# Side-chain requirements of a minibinder against a clostridial N-acetyltransferase

The target was an N-acetyltransferase from Clostridium, possibly represented by a single domain. Its binding site consisted mainly of two strands and the short, acidic turn between them.

Target sequence: MIEVTTQRLKIVPLDIENYRLYIENSNEMEENLGLKITNKIWDENIKGAFQYRFKKVSENKERYLWETLWIVICKEENCEIASLMIKGYPNEMGEVIIGYGTNETFQNKGYMTEAVEGLIKWIFTNPKALSIVADTEKTNIASHRVLEKNGFIKYKESVKTSDEGEVEELVWWRLAR

Starting sequence of the 76-residue minibinder: MESPLTAEEKRRLFRLVRRLHSGEGYNVVVEYTPDGQFIMHLKRRPGARPSARSGAPDRQVFRFNLEEFRELLRQV

Backbone model:
């Protein structure tokens, strides 16, 4: 099906059934993809975030590649080592927003930098995608390095409140086609 | 574009945005732009009606240069 391949990685978008299984029975999802079984257990907050995104995928099946979770598989280990997310189809200004999570076990091997590079190439195959945007917490130095190595440029900072009153300091990054 | 604000000014900024949130009922975004401006966006939280006397709009946008923004923060 659709797969982005890099030197060491396969980056695979989850279809709707495998995304449901990722949340509810990740071992079965791993079996479906021929992966090593990892017995993942999700924190409730993380599970809730995945369920929110799953609803978005289910509501927009025609464009699911632009809403779903993309898992990063290490070829040598044959297991998921990270995940990437695209947060919607290119908007009216041609912007694509991305997110990613790092797994502490696999940090500092350049995997996330390699994975983001692969995802960038796939995103830019769509002619409506003119730039890619990401935000990072100001203190998350590892995430800054991944974006810098992929040619993203800081373009603004912000301080924002959530509905609950939490205050975040964010740095915004852009990569132009 | 790293913000030019001092640590004390950042503490006052966080205090201001918390006051606008809890006291005035706004979700707040403050941006520091490449042009050197501070842009403060206020959007009324759903159901928040903190002041009947104000008549303030549900959405407000304020623009400051650095000197103006520092002066605002000194009052916080």
């Amino acid at each position: 099906m659709i797969e982005v391949t890099t030197q060491r990685l396969k980056i695979v978008p989850l279809d709707i059934e495998n995304y449901r299984l990722y949340i509810e029975n990740s071992n079965e999802m791993e079996e479906n993809l021929g992966l090593k079984i990892t017995n993942k257990i999700w924190d409730e907050n993380i599970k809730g975030a995945f369920q929110y995104r799953f609803k978005k995928v289910s509501e927009n099946k025609e464009r699911y590649l632009w809403e779903t979770l993309w898992i990063v598989i290490c070829k040598e280990e044959n297991c998921e080592i990270a995940s990437l997310m695209i947060k919607g189809y290119p908007n009216e200004m041609g912007e694509v927003i991305i997110g990613y999570g790092t797994n502490e076990t696999f940090q500092n091997k350049g995997y996330m930098t390699e994975a983001v590079e692969g995802l960038i190439k796939w995103i830019f195959t769509n002619p409506k995608a003119l730039s890619i945007v990401a935000d990072t917490e100001k203190t998350n130095i590892a995430s800054h390095r991944v974006l810098e190595k992929n040619g993203f440029i800081k373009y603004k900072e912000s301080v924002k409140t959530s509905d609950e009153g939490e205050v975040e300091e964010l740095v915004w990054w852009r990569l132009a086609r | 574009m790293e913000s030019p604000l001092t640590a004390e000014e950042k503490r006052r900024l966080f205090r201001l945005v918390r006051r606008l949130h809890s006291g005035e009922g706004y979700n707040v975004v403050v941006e520091y732009t490449p042009d050197g401006q501070f842009i403060m966006h206020l959007k009324r939280r759903p159901g928040a009606r903190p002041s009947a006397r104000s008549g303030a709009p549900d959405r407000q946008v304020f623009r400051f240069n650095l000197e103006e923004f520092r002066e605002l923060l000194r009052q916080v």

All structures and effects on binding were computed, and none has been tested experimentally.

The site ran from target Y155 to E169, with K138 on a nearby loop. In the starting model, strand 1 of the binder paired with the target through backbone hydrogen bonds from V28, V30 and Y32 to target T161, V159 and E157, respectively. Binder helix 1 covered target V159, T161 and V167 with L13, F14, V17 and R18, while its H21 reached the turn. Each step was made on the running best, initially the starting design, and compared with it.

## The pairing strand and helix 1

Step 1 introduced V28->Y + R45->H, and with these substitutions the binder was predicted to hold the target far more loosely. Binder V28 had hydrogen-bonded through its backbone to target T161, whereas R45, in a loop, had only grazed target D163. The variant could not be placed reliably on the target, so its contacts were unknown. A bulky tyrosine may have disturbed the strand pairing, but neither substitution was tested alone. Both were discarded.

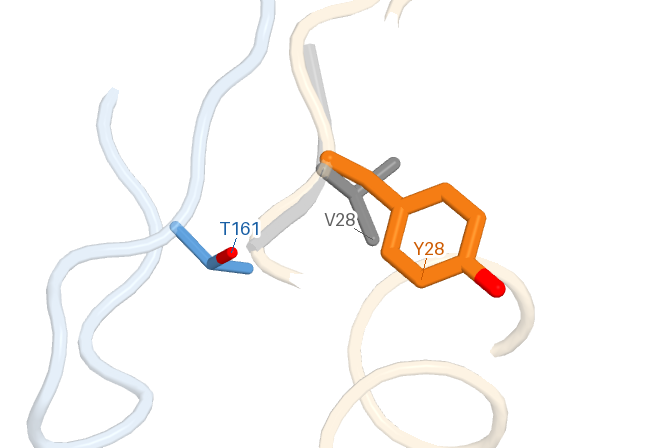
V28->Y beside target T161, with the old side chain in gray, the new one in orange and the target in blue. Each close-up shows one of several predicted models, with close polar atoms joined by dashes; the text follows the consensus of the predictions, so the two can differ.

In step 2, the modelled interaction of the F14->A + V30->F variant lost a great deal of strength against the running best. Binder F14 had rested on target V159 and V167, and V30 had paired with the backbone of V159. No dependable arrangement of the complex emerged. Removing a ring from the helix could have left a cavity, and adding one to the strand could have caused crowding, but the two effects could not be separated. The starting design was retained.

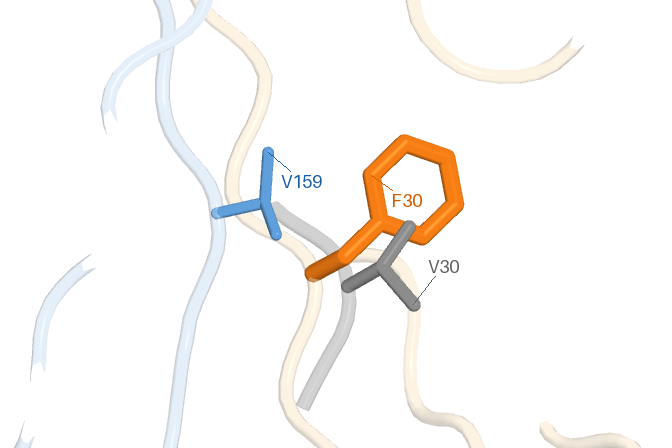
V30->F shown with target V159.

In silico, the H21->N substitution of step 3 lowered affinity for the target. Binder H21 had lain against target T161 and G165 and hydrogen-bonded to the backbone of S162 and D163. Asparagine can also form hydrogen bonds, but it is smaller and may not have reached the turn. This remained an inference, since the variant's position on the target was uncertain. Histidine was kept.

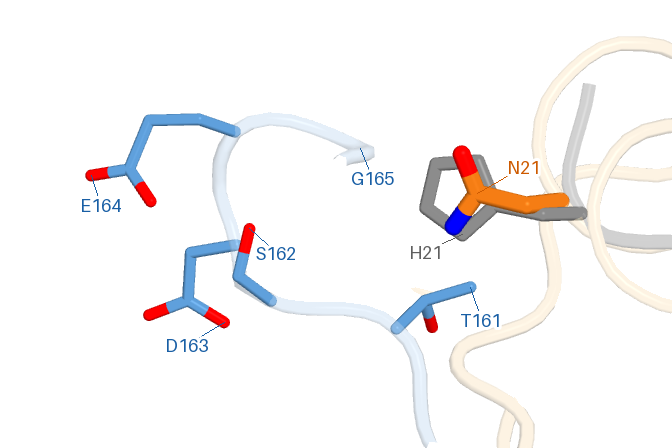
H21->N beside target residues T161 to G165.

## The N-terminal loop and the polar side of strand 1

Step 4 evaluated S3->M, and the predicted effect was beneficial. Binder S3 had offered only a backbone hydrogen bond to target E157. Methionine preserved this bond and also laid its side chain along target E157, S158 and V159. A long, flexible side chain can cover strand surface that serine cannot reach, which probably accounted for the gain. M3 was carried forward.

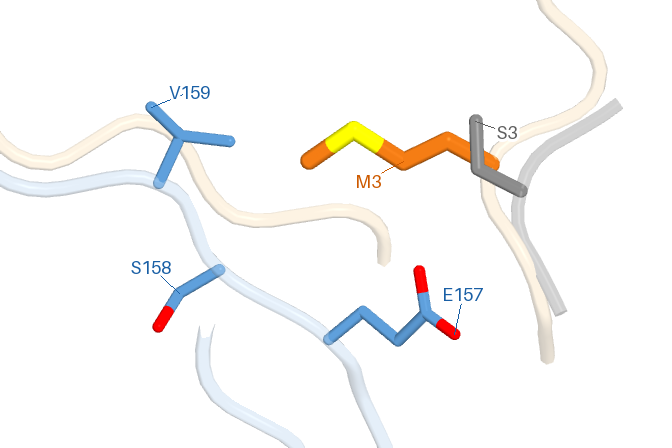
S3->M with target E157, S158 and V159.

With E31->D + F64->Y in place in step 5, the binder was expected to bind more tightly. Binder E31 had formed a salt bridge with target K156, and D31 maintained it while adding a hydrogen bond to target S158. The shorter side chain plausibly held its carboxylate within reach of both partners. Position 64, on binder strand 3, made no persistent target contact with either residue. The contacts thus pointed toward D31, although an indirect contribution from Y64 could not be excluded. Both substitutions entered the running best.

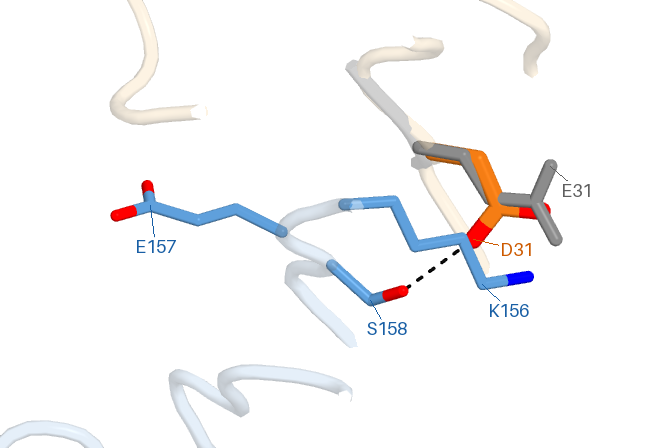
E31->D with target K156, E157 and S158.

## Helix 1 near the target's turn

Step 6 applied H21->N to this newer background, and the computed interaction was weaker than that of the running best. This time the contacts could be examined. Binder N21 still touched target T161 but lacked the histidine's contact with G165 and its hydrogen bonds to the S162 and D163 backbone. Binder V17 also lost contact with target V167. These changes supported the view that asparagine was too small to engage the turn, and H21 stayed.

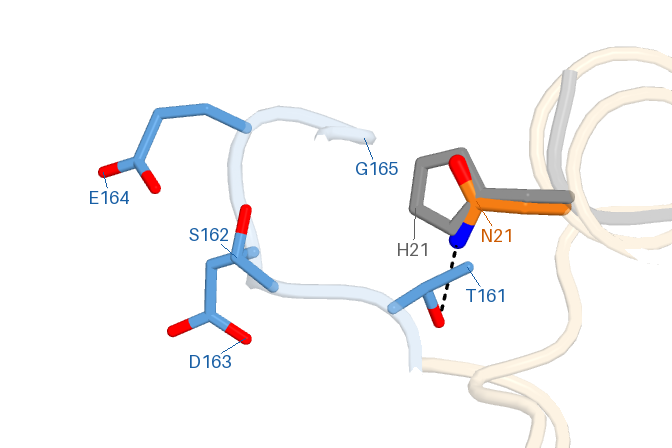
H21->N with target T161, S162, D163, E164 and G165.

According to the models, R18->F in step 7 lowered affinity sharply. Binder R18 had leaned on target V167, whereas phenylalanine made only glancing contact with G165 and V167. Binder P34 regained its contact with target Y155, which did not compensate. An aliphatic chain such as the stem of arginine may fit beside V167 more readily than a broad, rigid ring, though the contacts did not fully explain so large a loss. The substitution was dropped.

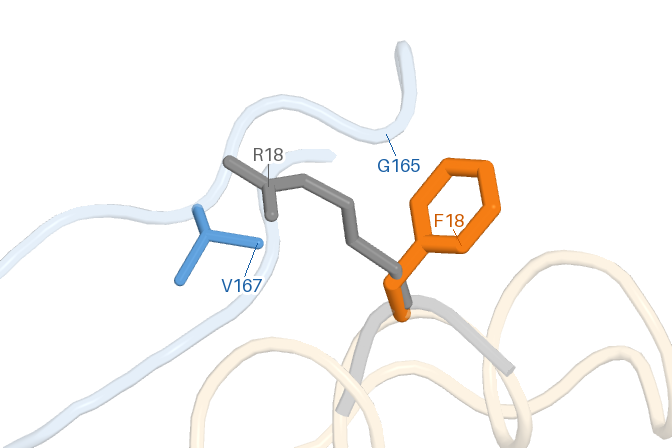
R18->F near target G165 and V167.

## The middle of strand 1

Step 8 assessed V30->T, which was predicted to be detrimental. Both residues made the same backbone hydrogen bond with target V159, so the contacts gave no explanation. Threonine resembles valine in shape but replaces a methyl group with a hydroxyl, and that polarity may have been costly near the hydrophobic center of the interface. V30 was retained.

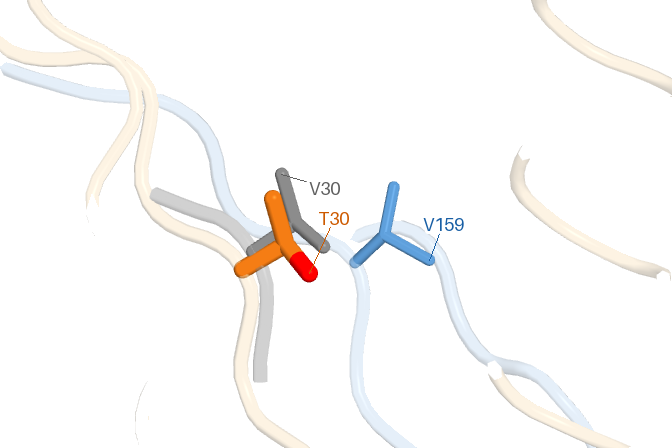
V30->T opposite target V159.

Once V29->L + D31->I was introduced in step 9, the binder was predicted to bind more loosely. Binder L29 lay against target K160, as valine had. I31 touched target K156 but could form neither the salt bridge to it nor the hydrogen bond to S158. Loss of these polar interactions was the likelier cause, although leucine also favors strands less than valine does and may have contributed. Neither substitution was kept.

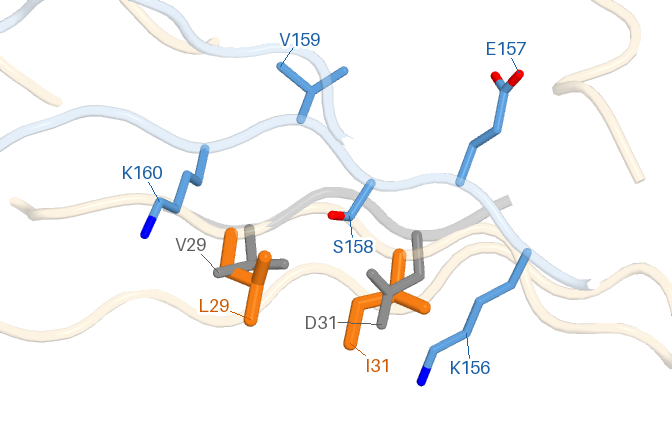
V29->L + D31->I along target residues K156 to K160.

## The two ends of the interface

In step 10, the modelled interaction of the M3->E variant kept roughly the strength of the running best. Glutamate gave up methionine's packing along target E157 to V159 and the backbone hydrogen bond to E157. It formed a salt bridge with target K138, which binder E2 ceased to do, and sat close to the like charge of E157. Meanwhile, binder M1 settled against target K156 and E157, and P34 against Y155. The flexible terminus appeared to have exchanged one set of contacts for another of similar value. M3 remained in the running best.

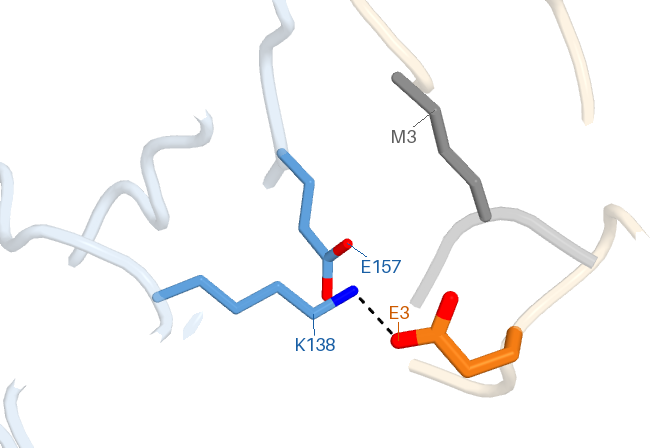
M3->E with target K138 and E157, the previous binder superimposed on the new pose.

In silico, H21->L in step 11 greatly reduced affinity. Leucine preserved the contacts with target T161 and G165, but its side chain could not hydrogen-bond to the backbone of S162 and D163. Binder V17 also came away from T161. Taken with the asparagine variants, this suggested that the turn required both bulk and well-placed polar atoms, which the histidine ring supplied together. H21 was again retained.

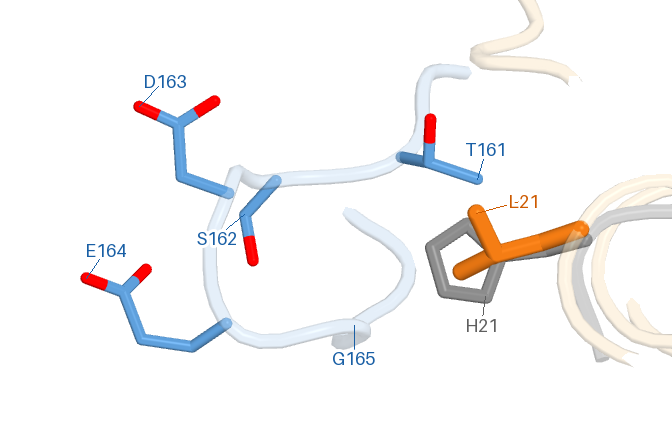
H21->L beside target residues T161 to G165.

Step 12 examined E2->F, and the computed effect was negligible. Binder E2 had formed a salt bridge with target K138 and rested against E157, while phenylalanine only brushed these residues. Salt bridges on mobile, exposed termini often contribute little because water competes for both charges, which may explain why this one was dispensable. The running best kept E2.

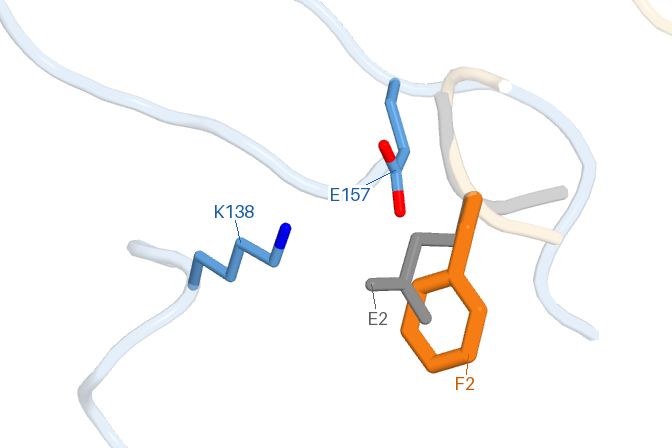
E2->F near target K138 and E157.

With T33->Y in step 13, the binder was predicted to hold the target more tightly. Binder T33, at the end of strand 1, had made no lasting target contact, whereas tyrosine reached target K156. The methylene chain of a lysine offers a nonpolar surface to an aromatic ring while leaving its charged tip available, here to binder D31. Binder M1 also came to lie against target Y155, K156 and E157, so the gain may have reflected added packing from both residues. Y33 was carried forward.

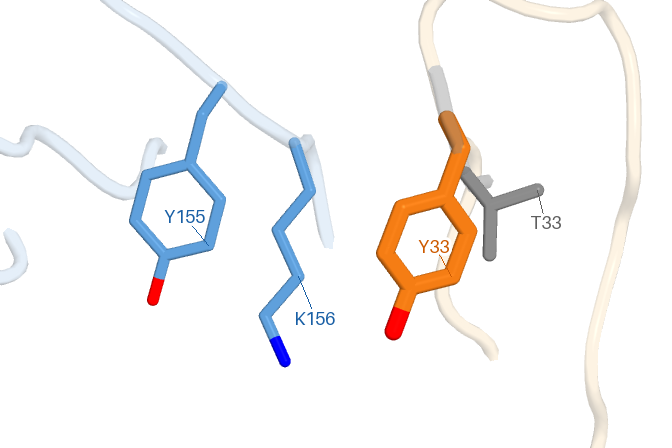
T33->Y with target Y155 and K156.

In step 14, the interaction made by the E2->R variant was computed to be about as strong as that of the running best. In this background, binder E2 had only marginal contact with target K138 and E157. Arginine placed a positive charge near K138 without evident penalty, presumably because solvent screened the repulsion. As with phenylalanine, the identity of residue 2 seemed to matter little, and the substitution was not taken up.

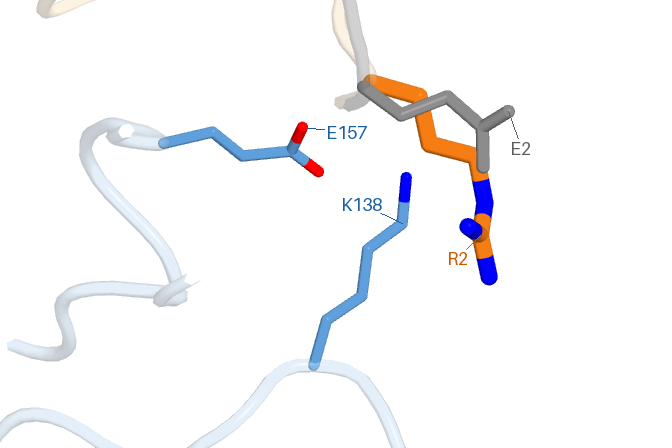
E2->R near target K138 and E157.

## Packing along the target's strands

The models indicated that V30->E, in step 15, lowered affinity. Glutamate maintained the backbone pairing with target V159 and also packed against that residue, but the binder shifted on the target. Binder F14 gained contact with target T161, and N27 gained contact with S162 and a hydrogen bond to the D163 backbone. At the other end, binder M3 lost its hydrogen bond to target E157 and its packing on S158 and V159. Together with the threonine result, this suggested that position 30 accommodated polar groups poorly. Valine stayed.

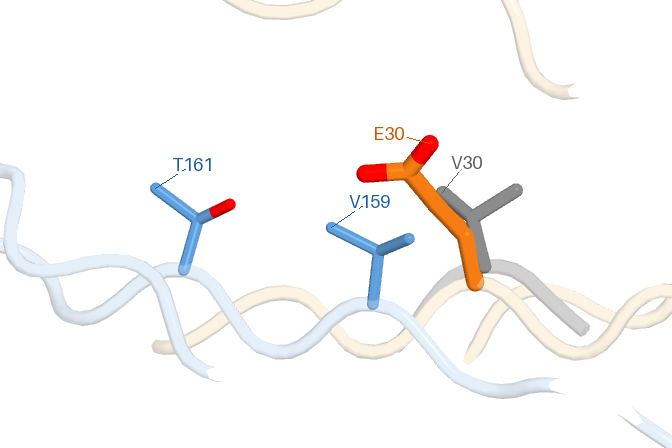
V30->E with target V159 and T161.

Step 16 tested R18->I, with a predicted effect that was inconsequential. Isoleucine rested on target V167 just as arginine had, so the positive charge appeared unnecessary. Both residues present an aliphatic surface, and both maintained the contact that phenylalanine had largely lost, implying that fit mattered more here than hydrophobicity alone. R18 remained in place.

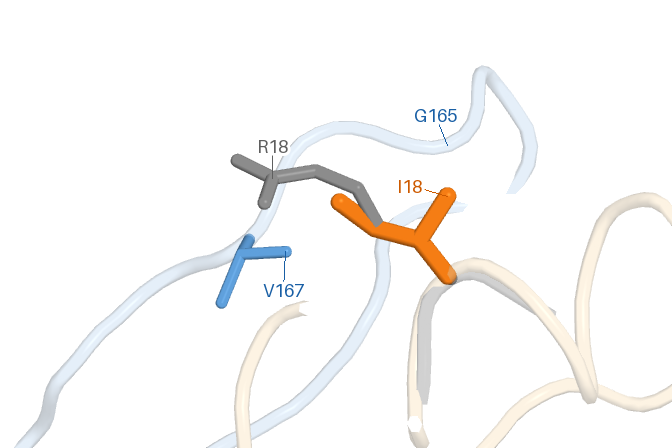
R18->I near target G165 and V167.

After Y33->F in step 17, the binder was expected to bind much as before. Phenylalanine, like tyrosine, lay against target K156. Because the two differ only by a hydroxyl group, the ring was probably the useful part of the side chain. The running best retained Y33.

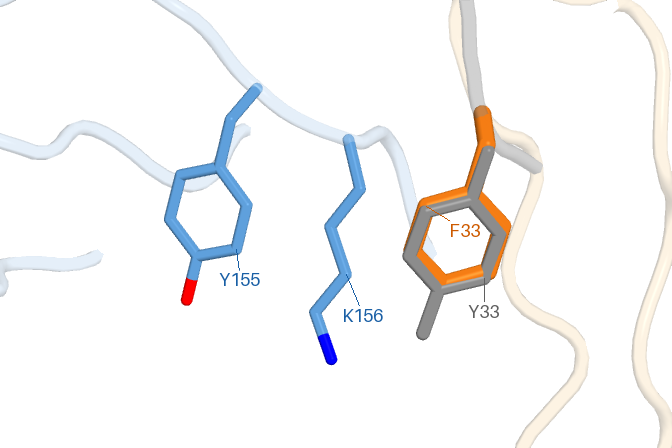
Y33->F with target Y155 and K156.

## The interface as a whole

The best design overall was that of step 13, carrying S3->M + E31->D + T33->Y + F64->Y. It was predicted to bind far better than the starting design, and its interface was modelled with confidence.

Final sequence: MEMPLTAEEKRRLFRLVRRLHSGEGYNVVVDYYPDGQFIMHLKRRPGARPSARSGAPDRQVFRYNLEEFRELLRQV

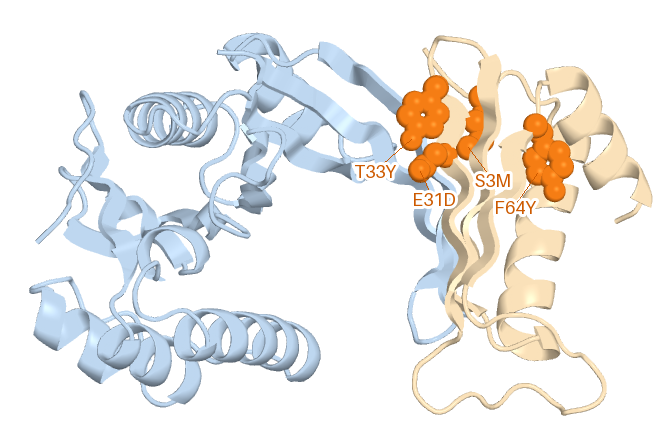
The final complex, with the target in pale blue, the binder in pale orange and the side chains that differ from the start as orange spheres.

The predictions favored a binder that paired its strand with target E157, V159 and T161 through V28, V30 and Y32, with a compact, nonpolar side chain at position 30. In the preferred models, binder L13, F14 and V17 covered the patch around target V159 and V167, and position 18 supplied an aliphatic surface from either arginine or isoleucine. Histidine was favored at position 21, where it both packed against the turn and hydrogen-bonded to its backbone. Binder K10 and N27 made polar contacts with target E169 and D163, respectively, but were never varied.

Around target K156, the predictions favored aspartate at binder position 31, tested only alongside Y64, and an aromatic ring at position 33. Methionine or glutamate served at position 3, through different contacts, while position 2 tolerated either charge or a ring. The predictions argued against polar residues at position 30, asparagine or leucine at 21, and phenylalanine at 18. With less certainty, because these substitutions came in pairs, they also argued against large aromatic residues at 28 or 30, truncation of F14 and removal of the carboxylate at 31.